Minibinder design against an acylphosphatase

The target was an acylphosphatase from Hyphomicrobiales incertae sedis.

Target sequence: MQGVGYRAWLQREARKRGLKGWVRNRRDGRVEGLLCGPRADIEGMLLLIRRGPPAASVDHVCRRPATEEELALGNGGFSVLRDA

Starting binder sequence: SAVRELGREVVRDLEAAPPSERRKARPLYLRAKDLLAQLDAASDDERAYIERRLRRVLRKLGKMPVKYRFIANVYPTARARARALARRRRELSQ

Predicted starting complex, target first:
Amino acid sequence: MQGVGYRAWLQREARKRGLKGWVRNRRDGRVEGLLCGPRADIEGMLLLIRRGPPAASVDHVCRRPATEEELALGNGGFSVLRDA
Amino acid sequence: SAVRELGREVVRDLEAAPPSERRKARPLYLRAKDLLAQLDAASDDERAYIERRLRRVLRKLGKMPVKYRFIANVYPTARARARALARRRRELSQ
């Protein structure tokens, strides 16, 4: 059975934890997103993102505070956005 | 120590945060910086007390809402990852 994509998995895990934000593919093949919520919960989510689901191989995860422009994306929950 | 390293990471992240988030966290941020400086100068007798205080401050900071962007290098298979890294190596070698 073909597995569920990384972005769908990420959305599911973020929603389970009550985190808001979004995730999307970049044209360079990387996955980017925004996580909104308590710092400790975001740190836990980033650990999950680094491990990924069993089907994925995750090399590197970096993070930074969001810019105002990045905050404008999404719609109040945790969304999978169209590719950048 | 683990609490010292976590404290340094949290302080670094706050320094890069948007002004509004940094402003909201400022009292706890300043306290964390002060406690980290005290740890650097602490005697063995003082270290546990200062680490306990720092841990308390970091717990409070950990409860504050923040917004973080992330970027992840994700590959569908180990083979796809290996091919991507080999391509990058060739590009860097020119």
């Amino acid at each position: 059975m073909q597995g569920v994509g990384y972005r769908a998995w990420l959305q599911r895990e973020a929603r389970k934890r009550g985190l808001k934000g979004w995730v999307r593919n970049r044209r360079d093949g990387r996955v980017e997103g925004l996580l909104c919520g308590p710092r400790a919960d975001i740190e836990g989510m980033l650990l999950l993102i680094r491990r990924g689901p069993p089907a994925a191989s995750v090399d590197h995860v970096c993070r930074r505070p969001a810019t105002e422009e990045e905050l404008a994306l999404g719609n109040g929950g945790f969304s999978v956005l169209r590719d950048a | 120590s683990a609490v010292r390293e976590l404290g340094r990471e949290v302080v670094r992240d706050l320094e890069a945060a948007p002004p509004s988030e940094r402003r909201k966290a400022r009292p706890l941020y300043l306290r964390a910086k002060d406690l980290l400086a005290q740890l650097d100068a602490a005697s063995d007798d003082e270290r546990a007390y200062i680490e306990r205080r720092l841990r308390r401050v970091l717990r409070k900071l950990g409860k504050m809402p923040v917004k973080y962007r992330f970027i992840a290098n994700v590959y569908p298979t180990a083979r796809a990852r290996a091919r991507a890294l080999a391509r990058r190596r060739r590009e860097l070698s020119q």

All complexes described here were modeled, and the binding outcomes drawn from them are predictions rather than measurements.

1. V74->Y was predicted to be neutral, leaving the starting design as the baseline. On the binder's strand, valine had rested against target Y6 and V31. Tyrosine kept Y6 and exchanged V31 for A56, so the larger ring apparently found room without adding anything useful.

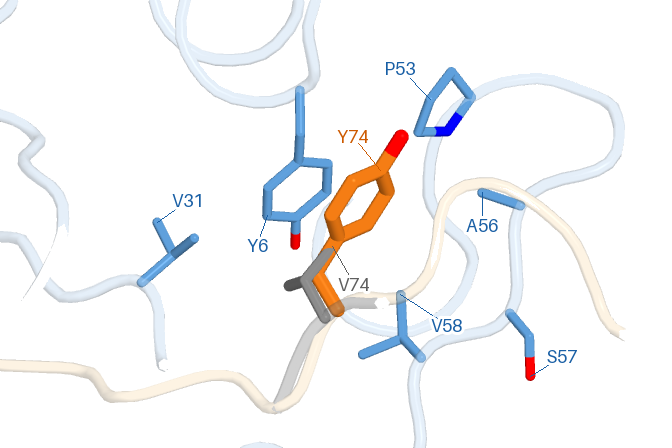
V74->Y near target Y6, V31 and A56, with the old side chain in gray, the new one in orange and target residues in blue. Each close-up shows one of several predicted models, with close polar atoms joined by dashes; only those that persist from model to model count as bonds in the text.

2. V66->H left predicted affinity about the same and was not kept. This strand valine had made a backbone hydrogen bond to target G37 and lain against R39. Histidine only grazed that region, and the pose shifted. Binder Y68 picked up a backbone bond to G37 while K67 lost its hold on target C36, A66 and L71, changes that may have offset one another.

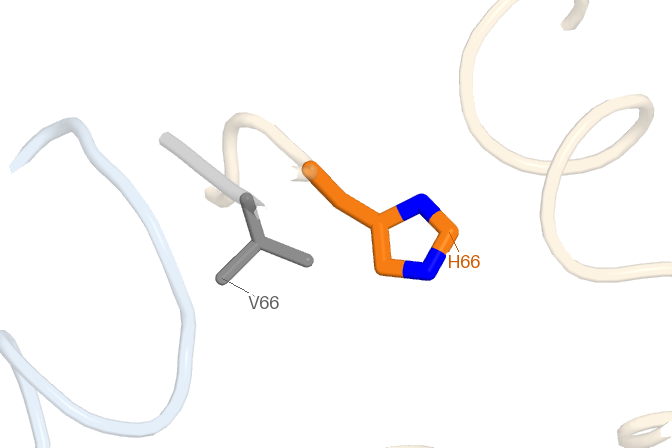
V66->H, with the old binder laid onto the new pose.

3. P19->A was favored by the calculation and became the baseline. Neither residue, in the binder's second helix, touched the target consistently. Binder R69 gained contact with target A66, but the contacts did not really explain the improvement.

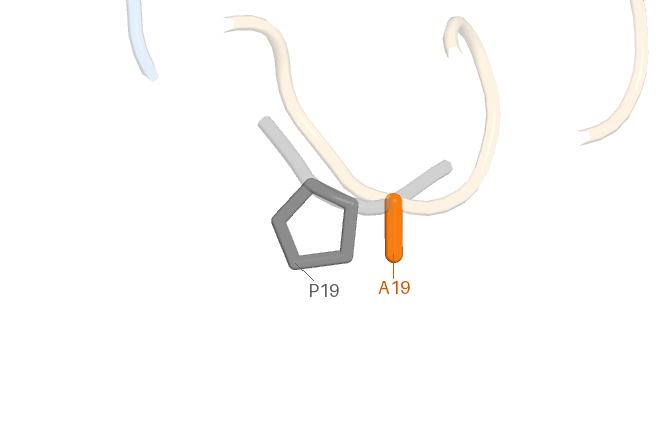
P19->A, with no target residue close enough to draw.

4. With M64->N/T77->Y, predicted affinity fell, and the candidate was dropped. Both positions lay in binder loops. Asparagine, like methionine, only brushed target G37 to R39, while tyrosine settled against target A55 and bonded to its backbone. Elsewhere, binder R81 lost its salt bridge to target D59, and R69 its contact with target A66. Neither edit could be blamed individually.

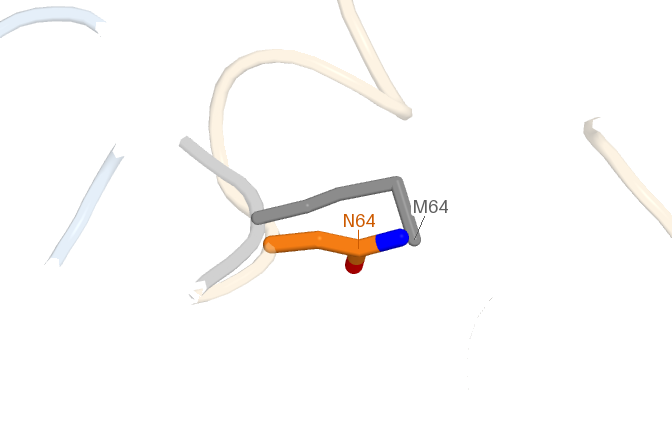
M64->N, with no target residue near enough to show.

5. K67->V/Y68->V was predicted to diminish binding and was discarded. At strand position 67, valine still touched target C36 and L71 and added L34, but the backbone bond to A66 disappeared. At 68, valine retained the backbone bond to target L35 and contact with I42 and R63, while losing tyrosine's hydrogen bond to R39 and its reach to R64. The short side chains probably covered too little of the surface, although their effects were not separated.

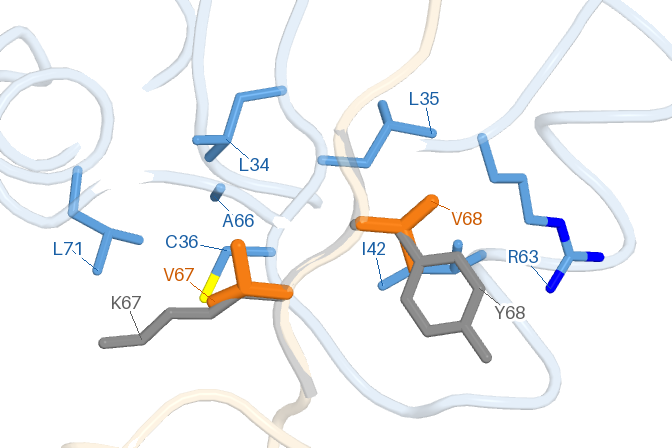
K67->V/Y68->V among target L34, L35, C36, I42, R63, A66 and L71.

6. The calculation was indifferent to V10->Y, so the baseline stood. Valine and tyrosine both leaned on target R39 from the binder's first helix, and the extra bulk found no new partner.

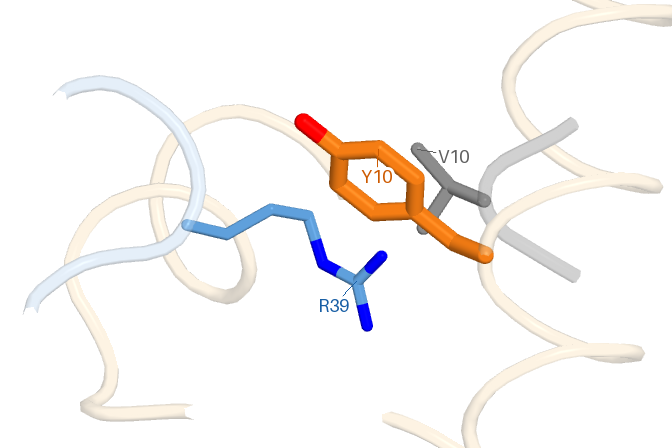
V10->Y beside target R39.

7. E9->Q/T77->S was predicted to boost binding, and both edits were carried forward. In the first helix, glutamate had formed a salt bridge with target R63 but also sat near the negative E43. Uncharged glutamine had no lasting contact with either. Serine at loop position 77 skimmed target A55 and S57 much as threonine had. Relief of charge repulsion was a plausible cause, but the edits were tested only together, and contacts with target R39 also rearranged.

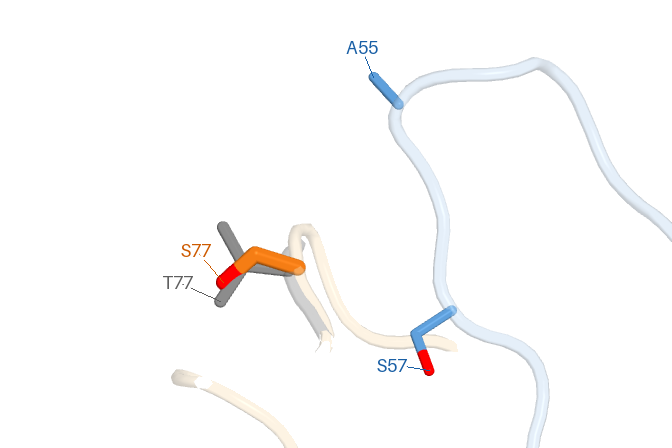
T77->S next to target A55 and S57.

8. K67->R was disfavored by the calculation, and lysine stayed. In this baseline, the lysine lay along target C36, A66, T67 and E68 and formed a salt bridge with E68. Arginine kept C36 and the backbone bond to A66, but touched L71 in place of T67 and E68. Positive charge alone was evidently insufficient, perhaps because the broader guanidinium group fitted this site less well.

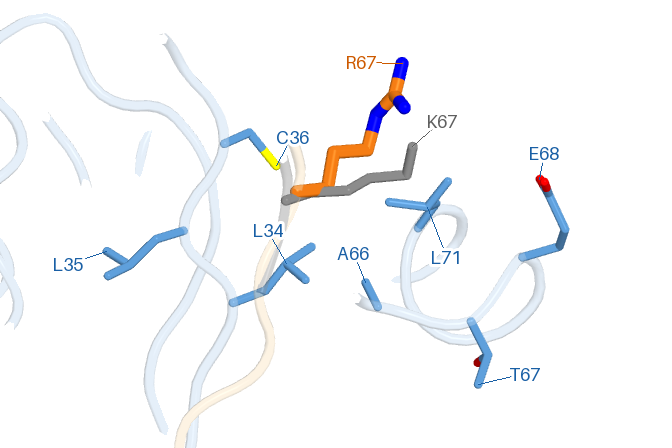
K67->R with target C36, A66, T67, E68 and L71.

9. V74->T/Y75->R produced no appreciable change in predicted affinity and was not adopted. Threonine kept contact with target Y6, gave up V31 and hydrogen-bonded to M1. Arginine preserved the backbone bond to target S57 and replaced tyrosine's contact with D59 by a salt bridge. Binder N73 and R81 meanwhile lost packing against D59, so the new polar interactions may simply have replaced old contacts of similar worth.

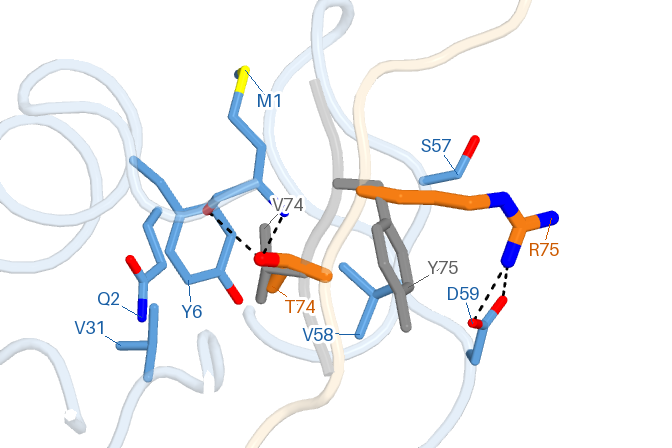
V74->T/Y75->R near target M1, Y6, V31, S57 and D59.

10. A72->K/Y75->H was predicted to be strongly deleterious and was set aside. The strand alanine had contributed only a backbone bond to target V31. Lysine kept it, reached Y6 and V61, hydrogen-bonded to Y6 and the I49 backbone, and formed a salt bridge with D59. Histidine, however, lost tyrosine's contacts with target S57 and D59, including the backbone bond to S57. Crowding a long, charged side chain into position 72 may have loosened the strand's end, though histidine could also have been responsible.

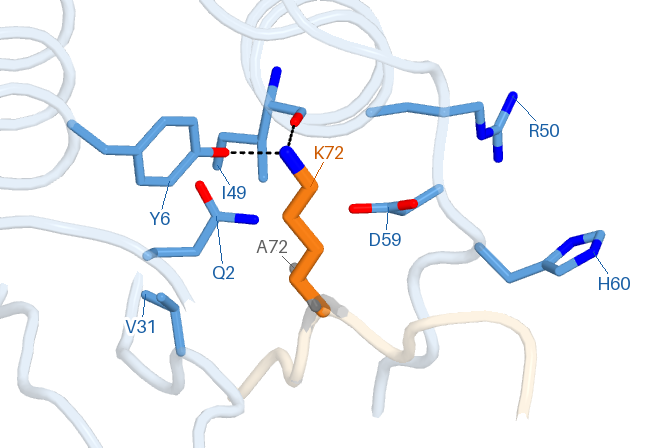
A72->K surrounded by target Y6, V31, I49 and D59.

11. Predicted affinity rose sharply with Y68->M, which became the baseline. In the preceding baseline, tyrosine had bonded to the backbone of target L35 and rested on I42 and R63. Methionine kept all of this and extended to R64 and P65. Its flexible, nonpolar chain probably followed this surface better than a rigid ring could. Binder D13 also regained salt bridges to target R39 and R63, while binder E21 lost its bridge to R39.

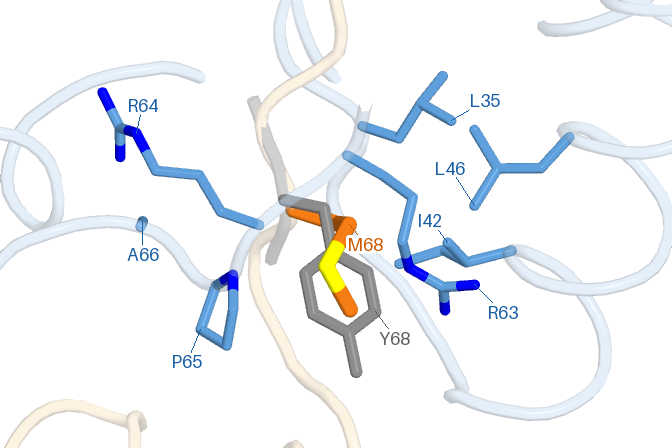
Y68->M against target L35, I42, R63, R64 and P65.

12. M64->Q/R81->I came out neutral in the calculation and was not retained. Glutamine preserved the loop's backbone bond to target R39, which needs no particular side chain. Isoleucine, in the binder's fourth helix, gave up the salt bridge to target D59. That bridge seemed dispensable here, though new contacts from binder P18, P76 and S77 may have compensated.

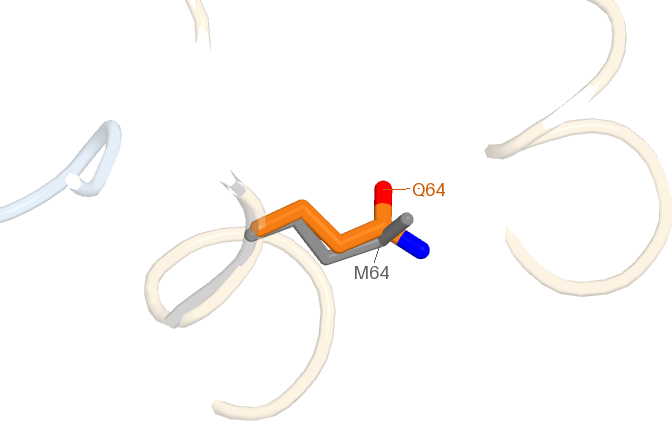
M64->Q, with no target residue within drawing range.

13. M68->V/N73->R was heavily disfavored by the calculation, and the baseline was unchanged. Valine still met target I42 and R63 but fell short of R64 and P65. Arginine kept asparagine's backbone bonds to target D59 and H60 and added a bond to the D28 backbone, but brought positive charge close to target R30. Lost packing and repulsion were both plausible causes. As in candidate 5, valine at 68 came with another edit, so its own cost remained uncertain.

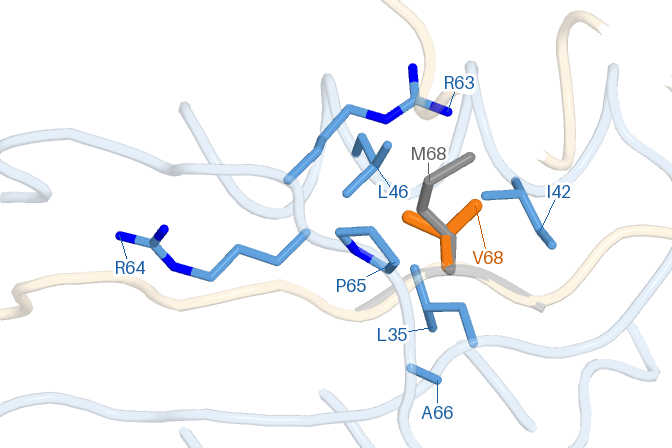
M68->V with target L35, I42, R63, R64 and P65.

14. R90->G made little difference to predicted binding and was left out. The position lay in the binder's fourth helix, where neither arginine nor glycine engaged the target consistently.

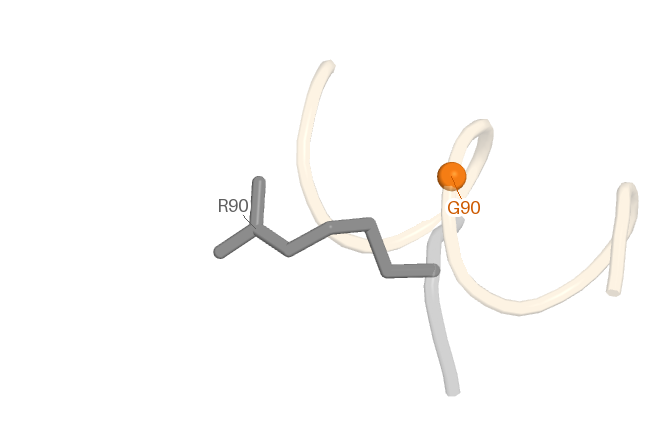
R90->G, with no target residue close enough to appear.

15. For V74->I, predicted affinity held level, and valine was retained. Both side chains nestled against target Y6, V31 and V58. Together with the tyrosine and threonine candidates, this suggested a tolerant site that gave no reward for extra size.

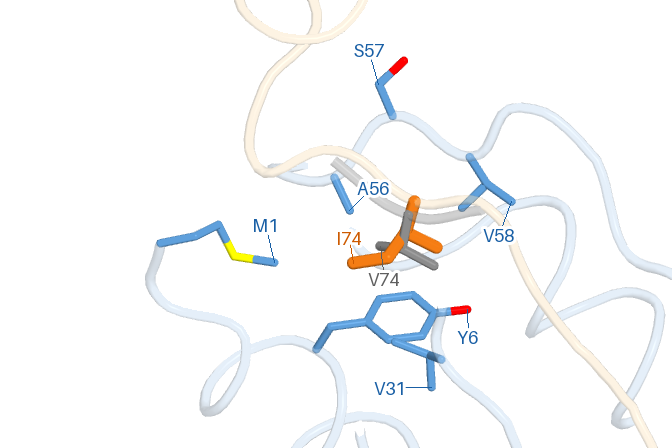
V74->I beside target Y6, V31 and V58.

16. A17->Y was predicted to diminish binding greatly and was rejected. Alanine, in the loop after the binder's first helix, had only just reached target P65. Tyrosine pressed against P65 and hydrogen-bonded to target R39, but binder L14 lost contact with R39, and P18 with target A66 and L71. The ring may have displaced its neighbors, costing more than its own contacts returned.

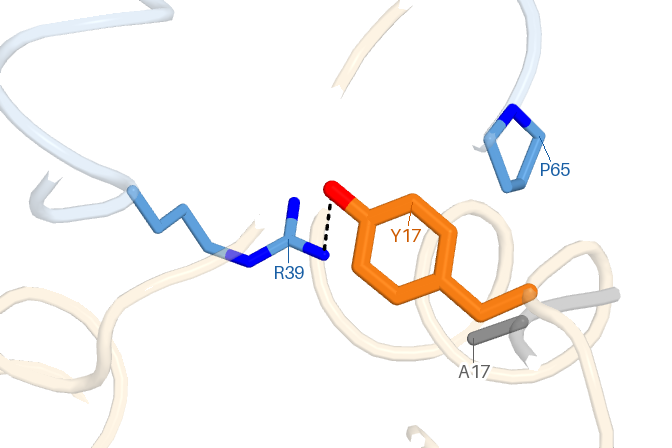
A17->Y with target R39 and P65.

17. E5->A/E91->G was predicted to be neutral and was not carried forward. These positions, in the binder's first and fourth helices, had no persistent target contact before or after. A new hydrogen bond from binder Q9 to target E43 brought no evident benefit.

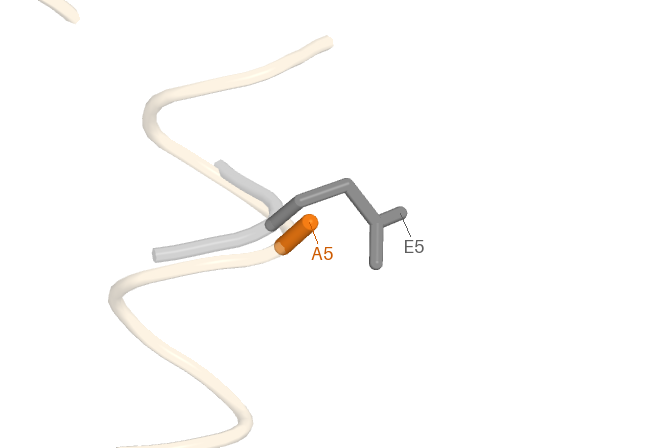
E5->A, with no target residue near enough to draw.

The best design was candidate 11, which combined P19->A/E9->Q/T77->S/Y68->M. It had a confidently modeled interface and was strongly favored over the start by the calculation.

Final binder sequence: SAVRELGRQVVRDLEAAPASERRKARPLYLRAKDLLAQLDAASDDERAYIERRLRRVLRKLGKMPVKMRFIANVYPSARARARALARRRRELSQ

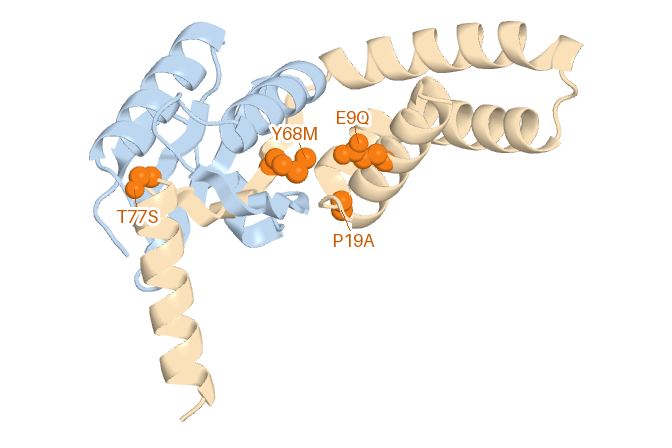
The final complex, with the target in pale blue, the binder in pale orange and side chains that differ from the start as orange spheres.

For this target, the predictions favored a binder strand, residues 66 to 75, held by backbone hydrogen bonds to target V31, G33, L35 and G37 on one side and S57, D59, H60, C62, R64 and A66 on the other. Along it, they preferred flexible, nonpolar methionine at 68, spanning target I42 and R63 to P65, and lysine over arginine at 67. Binder F70 lay against hydrophobic target L10, L35, L46 and I49, R69 paired with the acidic E32 and E70, and D13 paired with the basic R39 and R63, although these positions were never varied. Position 74 accepted several side chains, with valine sufficient.

Away from the strand, the calculation favored small alanines at binder positions 17 and 19, and uncharged Q9, near target E43, together with S77. It argued against a bulky ring at 17 and, less certainly because the edits came in pairs, against valine at 67 or 68, long positive side chains at 72 or 73, histidine at 75, and N64 with Y77. New hydrogen bonds or salt bridges brought no predicted gain in the candidates that gave up neighboring packing or backbone pairing to form them.